Engineer: The target is a bacterial RNA pyrophosphohydrolase, with the sequence MTDETKSTLPYRPCVGVMLVNPHGLVFVGRRTDRQDTTEGRGDWWQMPQGGIDPGEAPDVAARRELYEETGVQSAELIGESRDWYHYDLPAELVGIAWKGRYCGQRQKWFVARFDGEESEIDLDGRPDHDAEFDAWQWVALETLPELIVPFKRDVYTRLVDEFAPLVQTLRS

The starting design is a minibinder: MLDKELERRLKRRIEKFPPDIREYGEEMLKEIMEKYGETGNEELLFFAFEILDFIEDDFKRFFQ

Folding the sequences together gives this model.
């Protein structure tokens, strides 16, 4: 099978949200099923993300995913990635994973300014959504690539580069 | 050691799936572990969590 055959499969459309507090720190959640047991690092932490529903605009999906995963409603979308970020399925899984329908995911990313109280953050308070995270914290933007699972590190590195100027304006 | 721990976590995740998709999750994990065994590519184990996320999201979408 040639690379041309793999390139004809679409990417699954997704969104991600970089939620930033008034101190310019970024929200990350610890996945309930992805604790790192290797020495020295602890757990993998990620920003909220999820699929875009059929017919749903990306900014609507971003607010929905943010709420579903964190309970946050007191946030304003203040930035949007210039383009979609793509990551490919490993070649071994193309045709197998995701019912063979996708070659990877494409993600539109948003920056959201958190305007609420931390008591609004509630990881498991939605009756129609299982908890995505079992812990959360605010972290420095620059640490994100070191906290995420390795296959997402390139995407997170590029997100840090793109959004650093915007996040820095929030500290002033 | 990491691969056995990650496989155990993936199995526990699948046990929590709705019954309708549990067998699909189990078969998917079996295929991923086979490809991991053939290639030694640890990225497959990490990607497995993303694949299970999709399986659950796809199931919820069909009920809405």
């Amino acid at each position: 099978m040639t690379d041309e055959t793999k390139s004809t499969l679409p990417y699954r459309p997704c969104v991600g949200v970089m939620l930033v507090n008034p101190h310019g720190l970024v929200f990350v959640g610890r996945r309930t099923d992805r604790q790192d047991t290797t020495e020295g690092r602890g757990d993998w932490w990620q920003m909220p993300q999820g699929g875009i529903d059929p017919g749903e605009a990306p900014d609507v999906a971003a607010r929905r995913e943010l709420y579903e995963e964190t309970g946050v409603q007191s946030a304003e979308l203040i930035g949007e990635s210039r383009d979609w970020y793509h990551y490919d399925l490993p070649a071994e899984l193309v045709g197998i994973a995701w019912k063979g329908r996708y070659c990877g995911q494409r993600q539109k990313w948003f920056v959201a300014r958190f305007d609420g109280e931390e008591s609004e953050i509630d990881l498991d308070g939605r009756p129609d959504h299982d908890a995505e995270f079992d812990a959360w914290q605010w972290v420095a933007l620059e640490t994100l690539p070191e906290l995420i699972v390795p296959f997402k590190r390139d995407v997170y590195t590029r997100l840090v580069d793109e959004f650093a100027p915007l996040v820095q304006t929030l500290r002033s | 050691m990491l691969d056995k721990e990650l496989e155990r976590r993936l199995k526990r995740r699948i046990e929590k799936f709705p019954p309708d998709i549990r067998e699909y999750g189990e078969e998917m994990l079996k295929e991923i572990m086979e490809k991991y065994g053939e290639t030694g590519n640890e990225e497959l184990l990490f990607f497995a969590f993303e694949i299970l996320d999709f399986i659950e999201d796809d199931f919820k979408r069909f009920f809405q």

Analyst: All structures and binding outcomes here are computed, not measured.

Engineer: The binder's Phe46, in helix 3, rests against target Trp44, Val149, Pro150 and Phe151. Tell me whether p.Phe46Leu affects predicted binding.

Analyst: It doesn't appear to. Leucine loses Pro150 but keeps the rest of that patch, which suggests a smaller hydrophobic side chain is enough here.

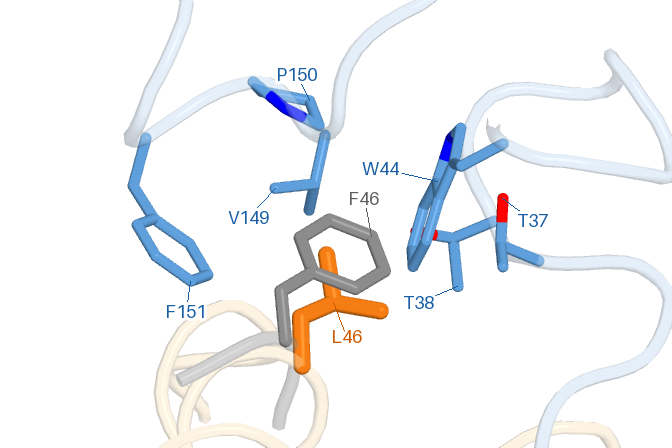
The p.Phe46Leu edit near target Trp44, Val149, Pro150 and Phe151, with the old side chain gray, the new one orange and target residues blue. Dashes in these pictures mark polar contacts in a single prediction; the text goes by what most predictions agree on, which may be fewer bonds.

Engineer: In helix 2, binder Glu31 leans on target Ile96. Would the p.Glu31Gln variant outcompete the running best, still the starting design?

Analyst: Plausibly not; the predictions look evenly matched. Glutamine makes the same contact, and a nonpolar neighbour probably has no use for the charge.

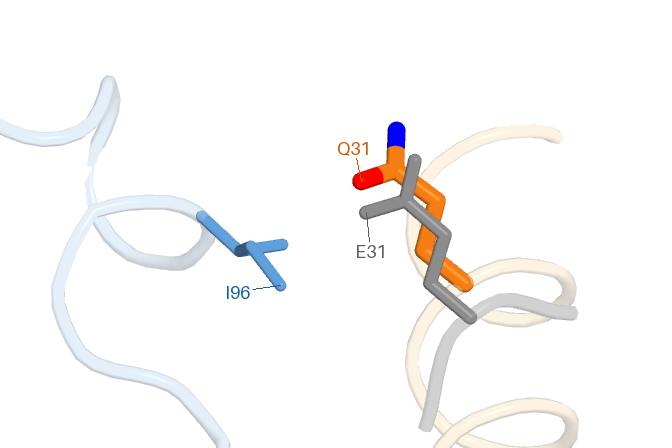
The p.Glu31Gln edit beside target Ile96.

Engineer: Binder Glu56, in helix 3, sits near the like charge of target Asp130. In which direction does p.Glu56Lys push binding?

Analyst: Upward, in the prediction, so this becomes the running best. Lysine only grazes target Asp128, so the likely benefit is relief from repulsion beside an acidic stretch. Hydrophobic contacts also shift elsewhere and may contribute.

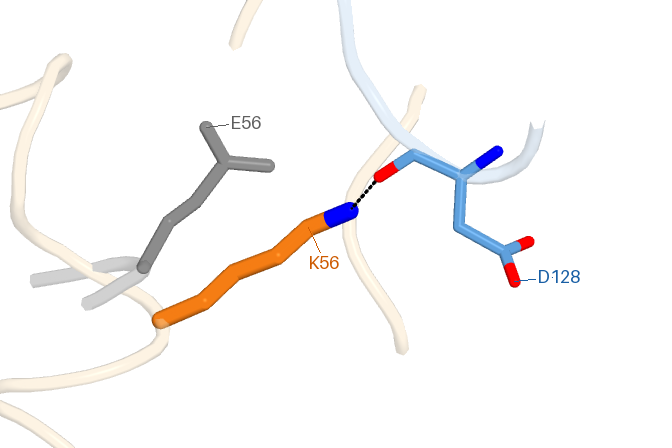
The p.Glu56Lys edit near target Asp128, with the old binder superimposed on the new pose.

Engineer: Binder Glu31 still touches target Ile96. Does the p.Glu31Ala variant enhance binding?

Analyst: No, predicted binding is unaltered. Alanine hardly reaches Ile96. Taken with the glutamine result, this suggests the contact is worth little.

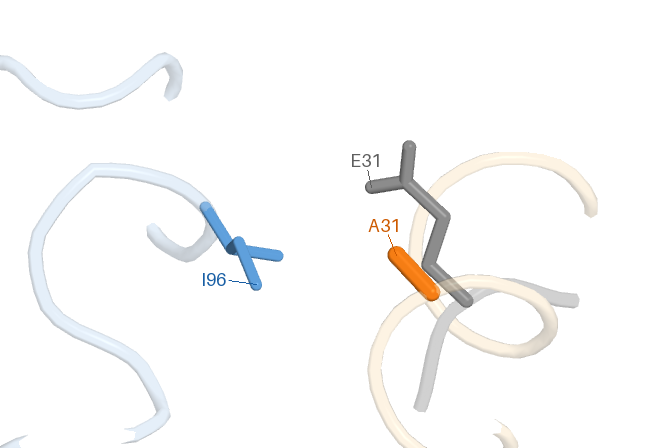
The p.Glu31Ala edit beside target Ile96.

Engineer: In helix 1, binder Arg9 forms a salt bridge with target Asp33 and lies against the like-charged target Arg34. Tell me whether p.Arg9Lys affects binding.

Analyst: The prediction suggests it doesn't. Lysine gives up both neighbours and hydrogen-bonds to the backbone of target Arg41. This loop seems to offer a long, basic side chain alternative partners.

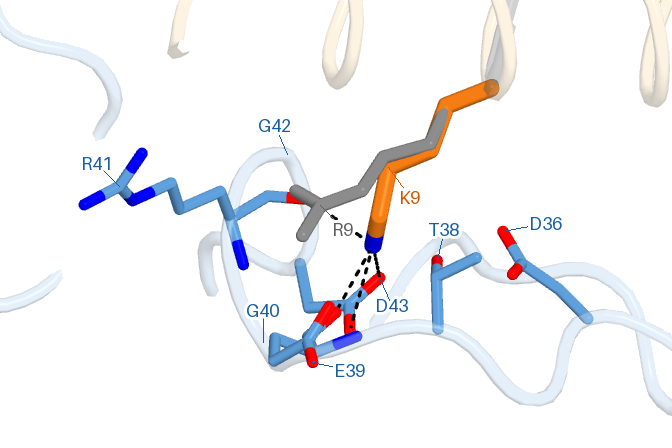
The p.Arg9Lys edit near the target loop around Arg41, with the old binder superimposed on the new pose.

Engineer: Binder Phe54, in helix 3, contacts target Arg12, Cys14, Gly50, Gly51 and Gln105. Would the p.Phe54Val variant outcompete the running best?

Analyst: Yes, it is predicted to, and the edit joins Lys56 in the running best. Valine touches target Arg12 and Trp98. Nearby, binder Ile51 gains contact with target Leu89 and a backbone hydrogen bond to Trp98, while binder Met28 meets target Ala97. Removing the bulky ring may let the binder settle against this hydrophobic loop.

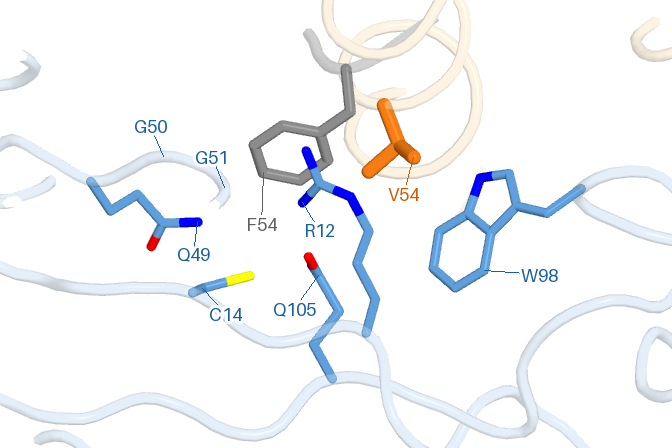
The p.Phe54Val edit among target Arg12, Cys14, Gly50, Gly51, Trp98 and Gln105.

Engineer: Near the end of helix 3, binder Arg61 touches target Pro54, and its backbone hydrogen-bonds to target Arg101. In which direction does p.Arg61Tyr push binding?

Analyst: Nowhere; the prediction stays put. Tyrosine keeps both interactions, probably because neither depends on a positive charge.

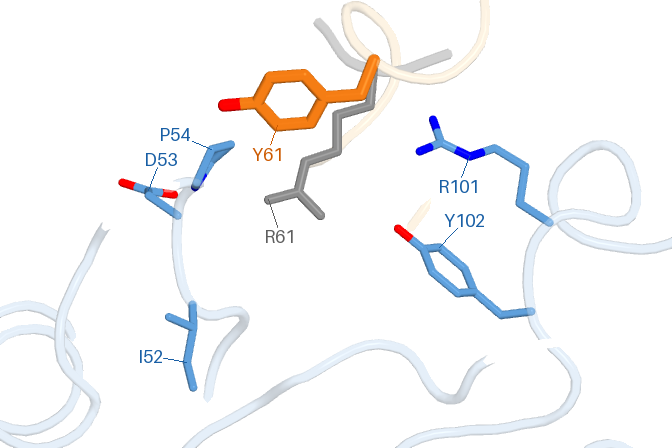
The p.Arg61Tyr edit near target Pro54 and Arg101.

Engineer: Binder Asp58, in helix 3, forms a salt bridge with target Arg12. Does the p.Asp58Asn variant enhance binding?

Analyst: No, it reduces predicted binding, so Asp58 stays. Asparagine makes only glancing contact with the arginine. It is about the same size as aspartate but neutral, which points to the lost charge as the cause.

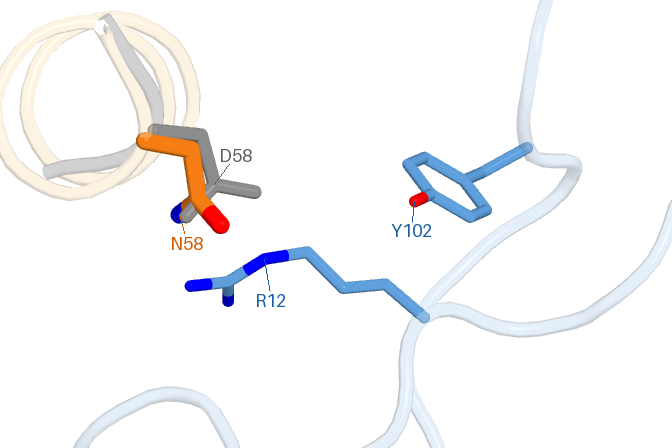
The p.Asp58Asn edit near target Arg12 and Tyr102.

Engineer: Midway along helix 3, binder Glu50 hydrogen-bonds to target Gln49, Tyr87 and Gln105, touches Phe151 and forms a salt bridge with Lys152. Tell me whether p.Glu50Leu affects binding.

Analyst: It doesn't appear to in the model. Leucine abandons the polar network and nestles against target Gln105 and Phe151. Burying a charge costs favorable contacts with water, so nonpolar packing may be an even trade.

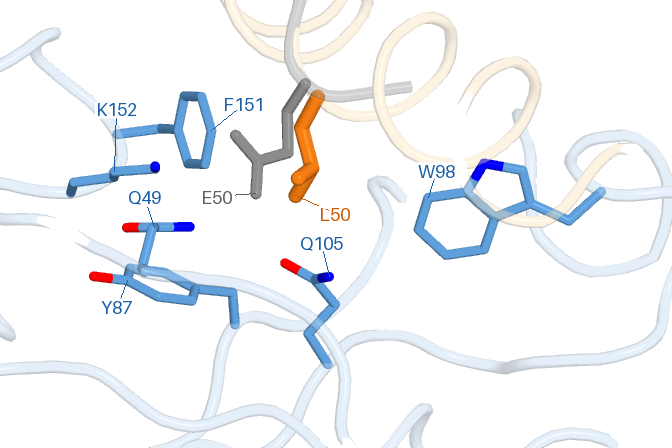
The p.Glu50Leu edit among target Gln49, Tyr87, Gln105, Phe151 and Lys152.

Engineer: A turn earlier, binder Phe47 lies against target Tyr87, Asp88, Leu89, Pro90 and Phe151. Would the p.Phe47Thr variant outcompete the running best?

Analyst: Plausibly not; they are predicted to be evenly matched. Threonine retains only Pro90 and Phe151, and the contacts don't explain why that costs nothing apparent.

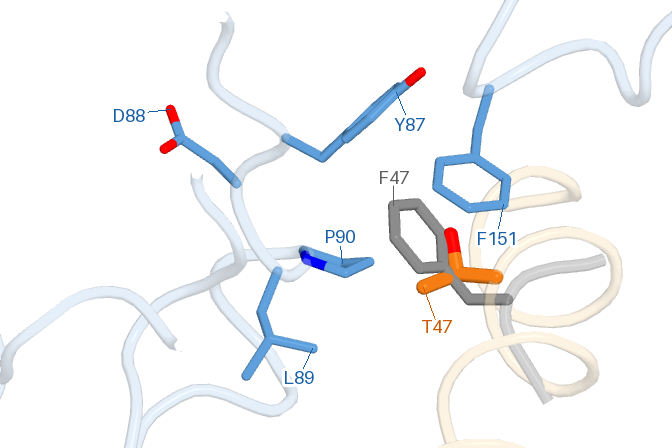
The p.Phe47Thr edit near target Tyr87, Asp88, Leu89, Pro90 and Phe151.

Engineer: Binder Asp57, in helix 3, just brushes target Arg12. In which direction does p.Asp57Gln push binding?

Analyst: Computed binding stays where it is. The longer glutamine hydrogen-bonds to that arginine, but such a bond may do little more than replace one to water.

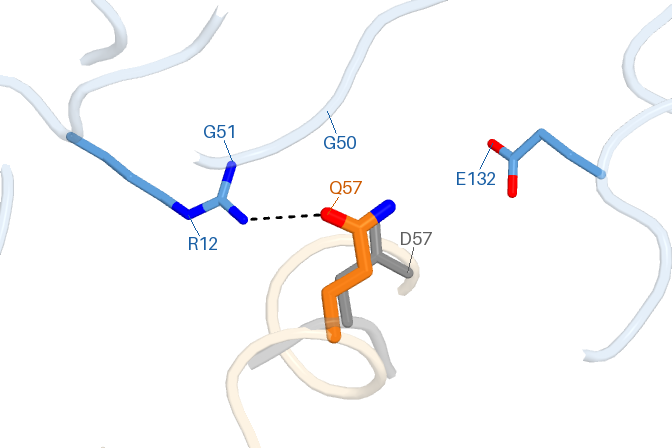
The p.Asp57Gln edit near target Arg12 and Glu132.

Engineer: Back to binder Phe47, against target Tyr87 through Pro90 and Phe151. Does the p.Phe47Trp variant enhance binding?

Analyst: Yes, it enhances predicted binding, and Trp47 enters the running best. The larger ring keeps those neighbours and also reaches target Trp98. Elsewhere, binder Arg12 gains a salt bridge with target Asp36, while binder Glu50 loses target Tyr87. Since threonine matched phenylalanine, size alone is a poor explanation; tryptophan may fit this hydrophobic surface particularly well.

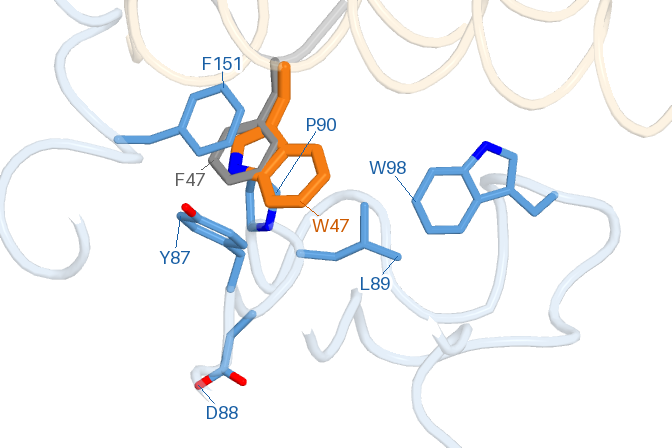
The p.Phe47Trp edit among target Tyr87, Leu89, Pro90, Trp98 and Phe151.

Engineer: Binder Asp53, in helix 3, forms a salt bridge with target Arg31 but also sits near the negative target Glu132. Tell me whether p.Asp53Tyr affects binding.

Analyst: It seems to: predicted binding weakens, so Asp53 stays. Tyrosine rests against Glu132 and the bridge to Arg31 disappears, as does the one between binder Arg12 and target Asp36. Those attractions probably outweighed the repulsion that was removed.

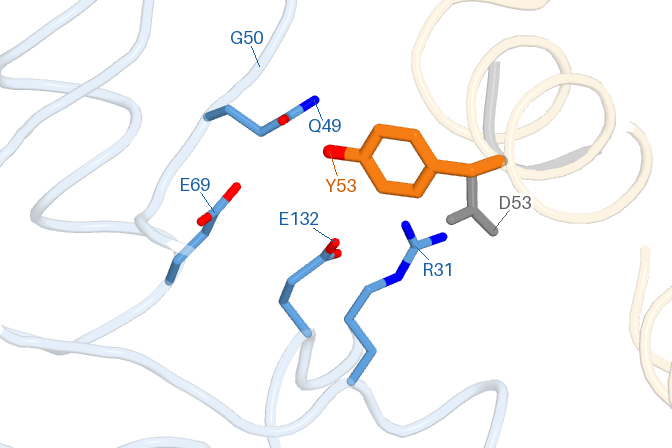
The p.Asp53Tyr edit near target Arg31 and Glu132.

Engineer: Binder Asp57 now has no stable partner on the target. Would the p.Asp57Lys variant outcompete the running best?

Analyst: Plausibly not; the predictions come out level. Lysine forms a salt bridge with target Glu69, while binder Trp47 loses touch with target Trp98. These changes may cancel, or both may matter little. As with glutamine, a new polar contact from this position brings no evident gain.

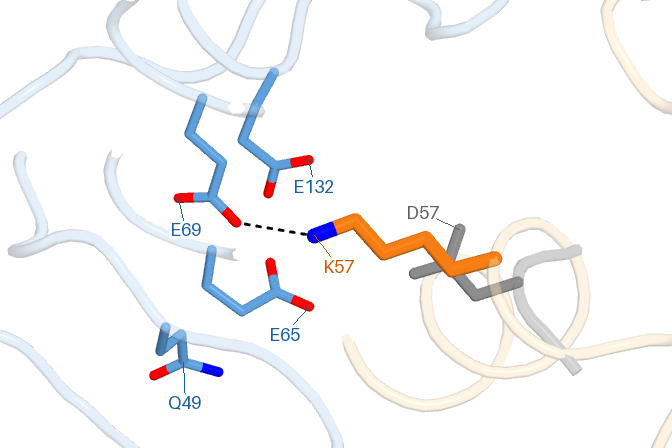
The p.Asp57Lys edit near target Glu65 and Glu69.

Engineer: Binder Arg61 touches target Pro54 and now lies near the like charge of target Arg12. In which direction does p.Arg61Leu push binding?

Analyst: In neither direction, by the prediction. Leucine sheds the repulsion and the Pro54 contact, and its backbone hydrogen-bonds to target Arg101. The side chain seems to matter little at this end of the helix.

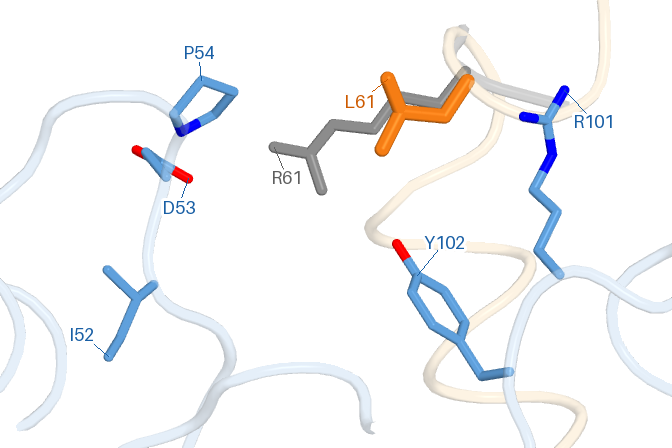
The p.Arg61Leu edit near target Pro54 and Arg101.

Engineer: Early in helix 3, binder Leu44 meets target Pro90, Glu92 and Leu93. Does the p.Leu44Phe variant enhance binding?

Analyst: No, modelled binding is unchanged. Phenylalanine covers the same residues, though binder Asn41 loses its hydrogen bond to target Glu92. Leucine probably already supplies what this patch can use.

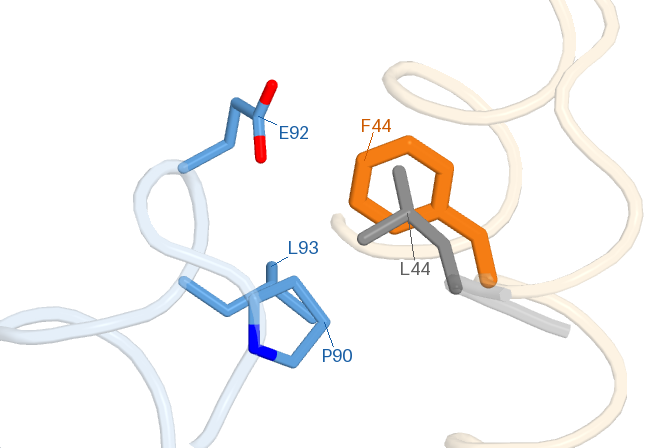
The p.Leu44Phe edit against target Pro90, Glu92 and Leu93.

Engineer: With Trp47 in place, binder Arg61 still sits by target Pro54 and Arg12. Tell me whether p.Arg61Tyr affects binding in this background.

Analyst: Again it doesn't appear to in the prediction. Tyrosine keeps Pro54 and removes the like-charge pairing, which suggests that this repulsion was mild.

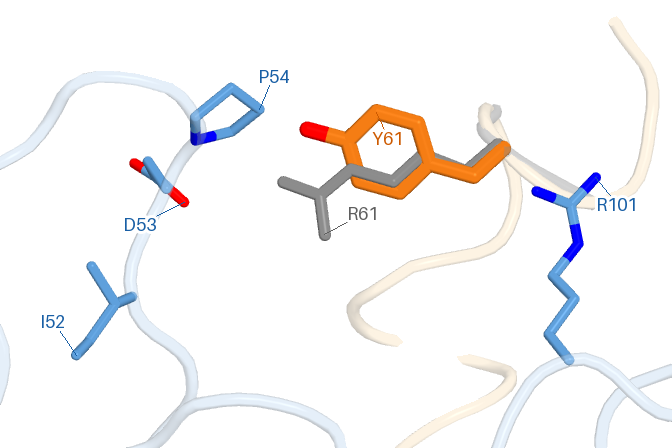
The p.Arg61Tyr edit near target Asp53, Pro54 and Arg101.

Engineer: Which design is best overall?

Analyst: The one combining p.Glu56Lys, p.Phe54Val and p.Phe47Trp. It is predicted to bind far better than the starting design, and its modelled interface is confident. Its sequence is MLDKELERRLKRRIEKFPPDIREYGEEMLKEIMEKYGETGNEELLFWAFEILDVIKDDFKRFFQ

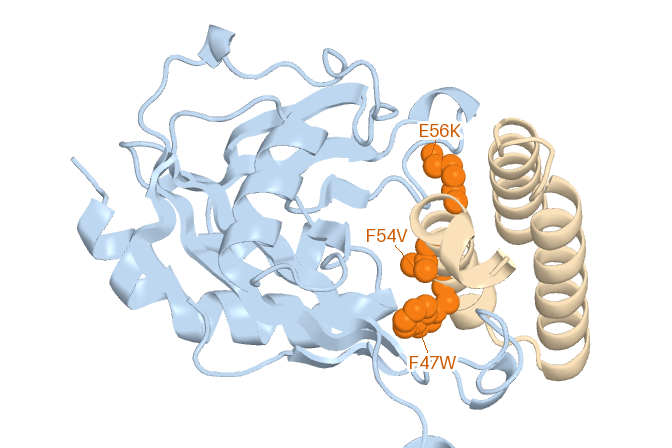
The final complex, with the target pale blue, the binder pale orange and side chains that differ from the start as orange spheres.

Engineer: What does this target want from a binder?

Analyst: The predictions favor a helix with a hydrophobic face and well-placed charges, here helix 3. Binder positions 44, 46, 47 and 51 cover the target surface formed by Tyr87, Leu89, Pro90, Leu93, Trp98 and Phe151. Tryptophan is favored at 47, while leucine or phenylalanine serves at 44 and 46. At 54, the small valine is preferred to phenylalanine.

They also favor aspartates at binder positions 53 and 58, paired with target Arg31 and Arg12, and lysine at 56, which forms a salt bridge with target Asp130 in the final model. Binder positions 9, 31, 50, 57 and 61 tolerate the substitutions tried, without predicted gain. The things to avoid are neutralizing either of those aspartates, an acid at 56 and a bulky ring at 54.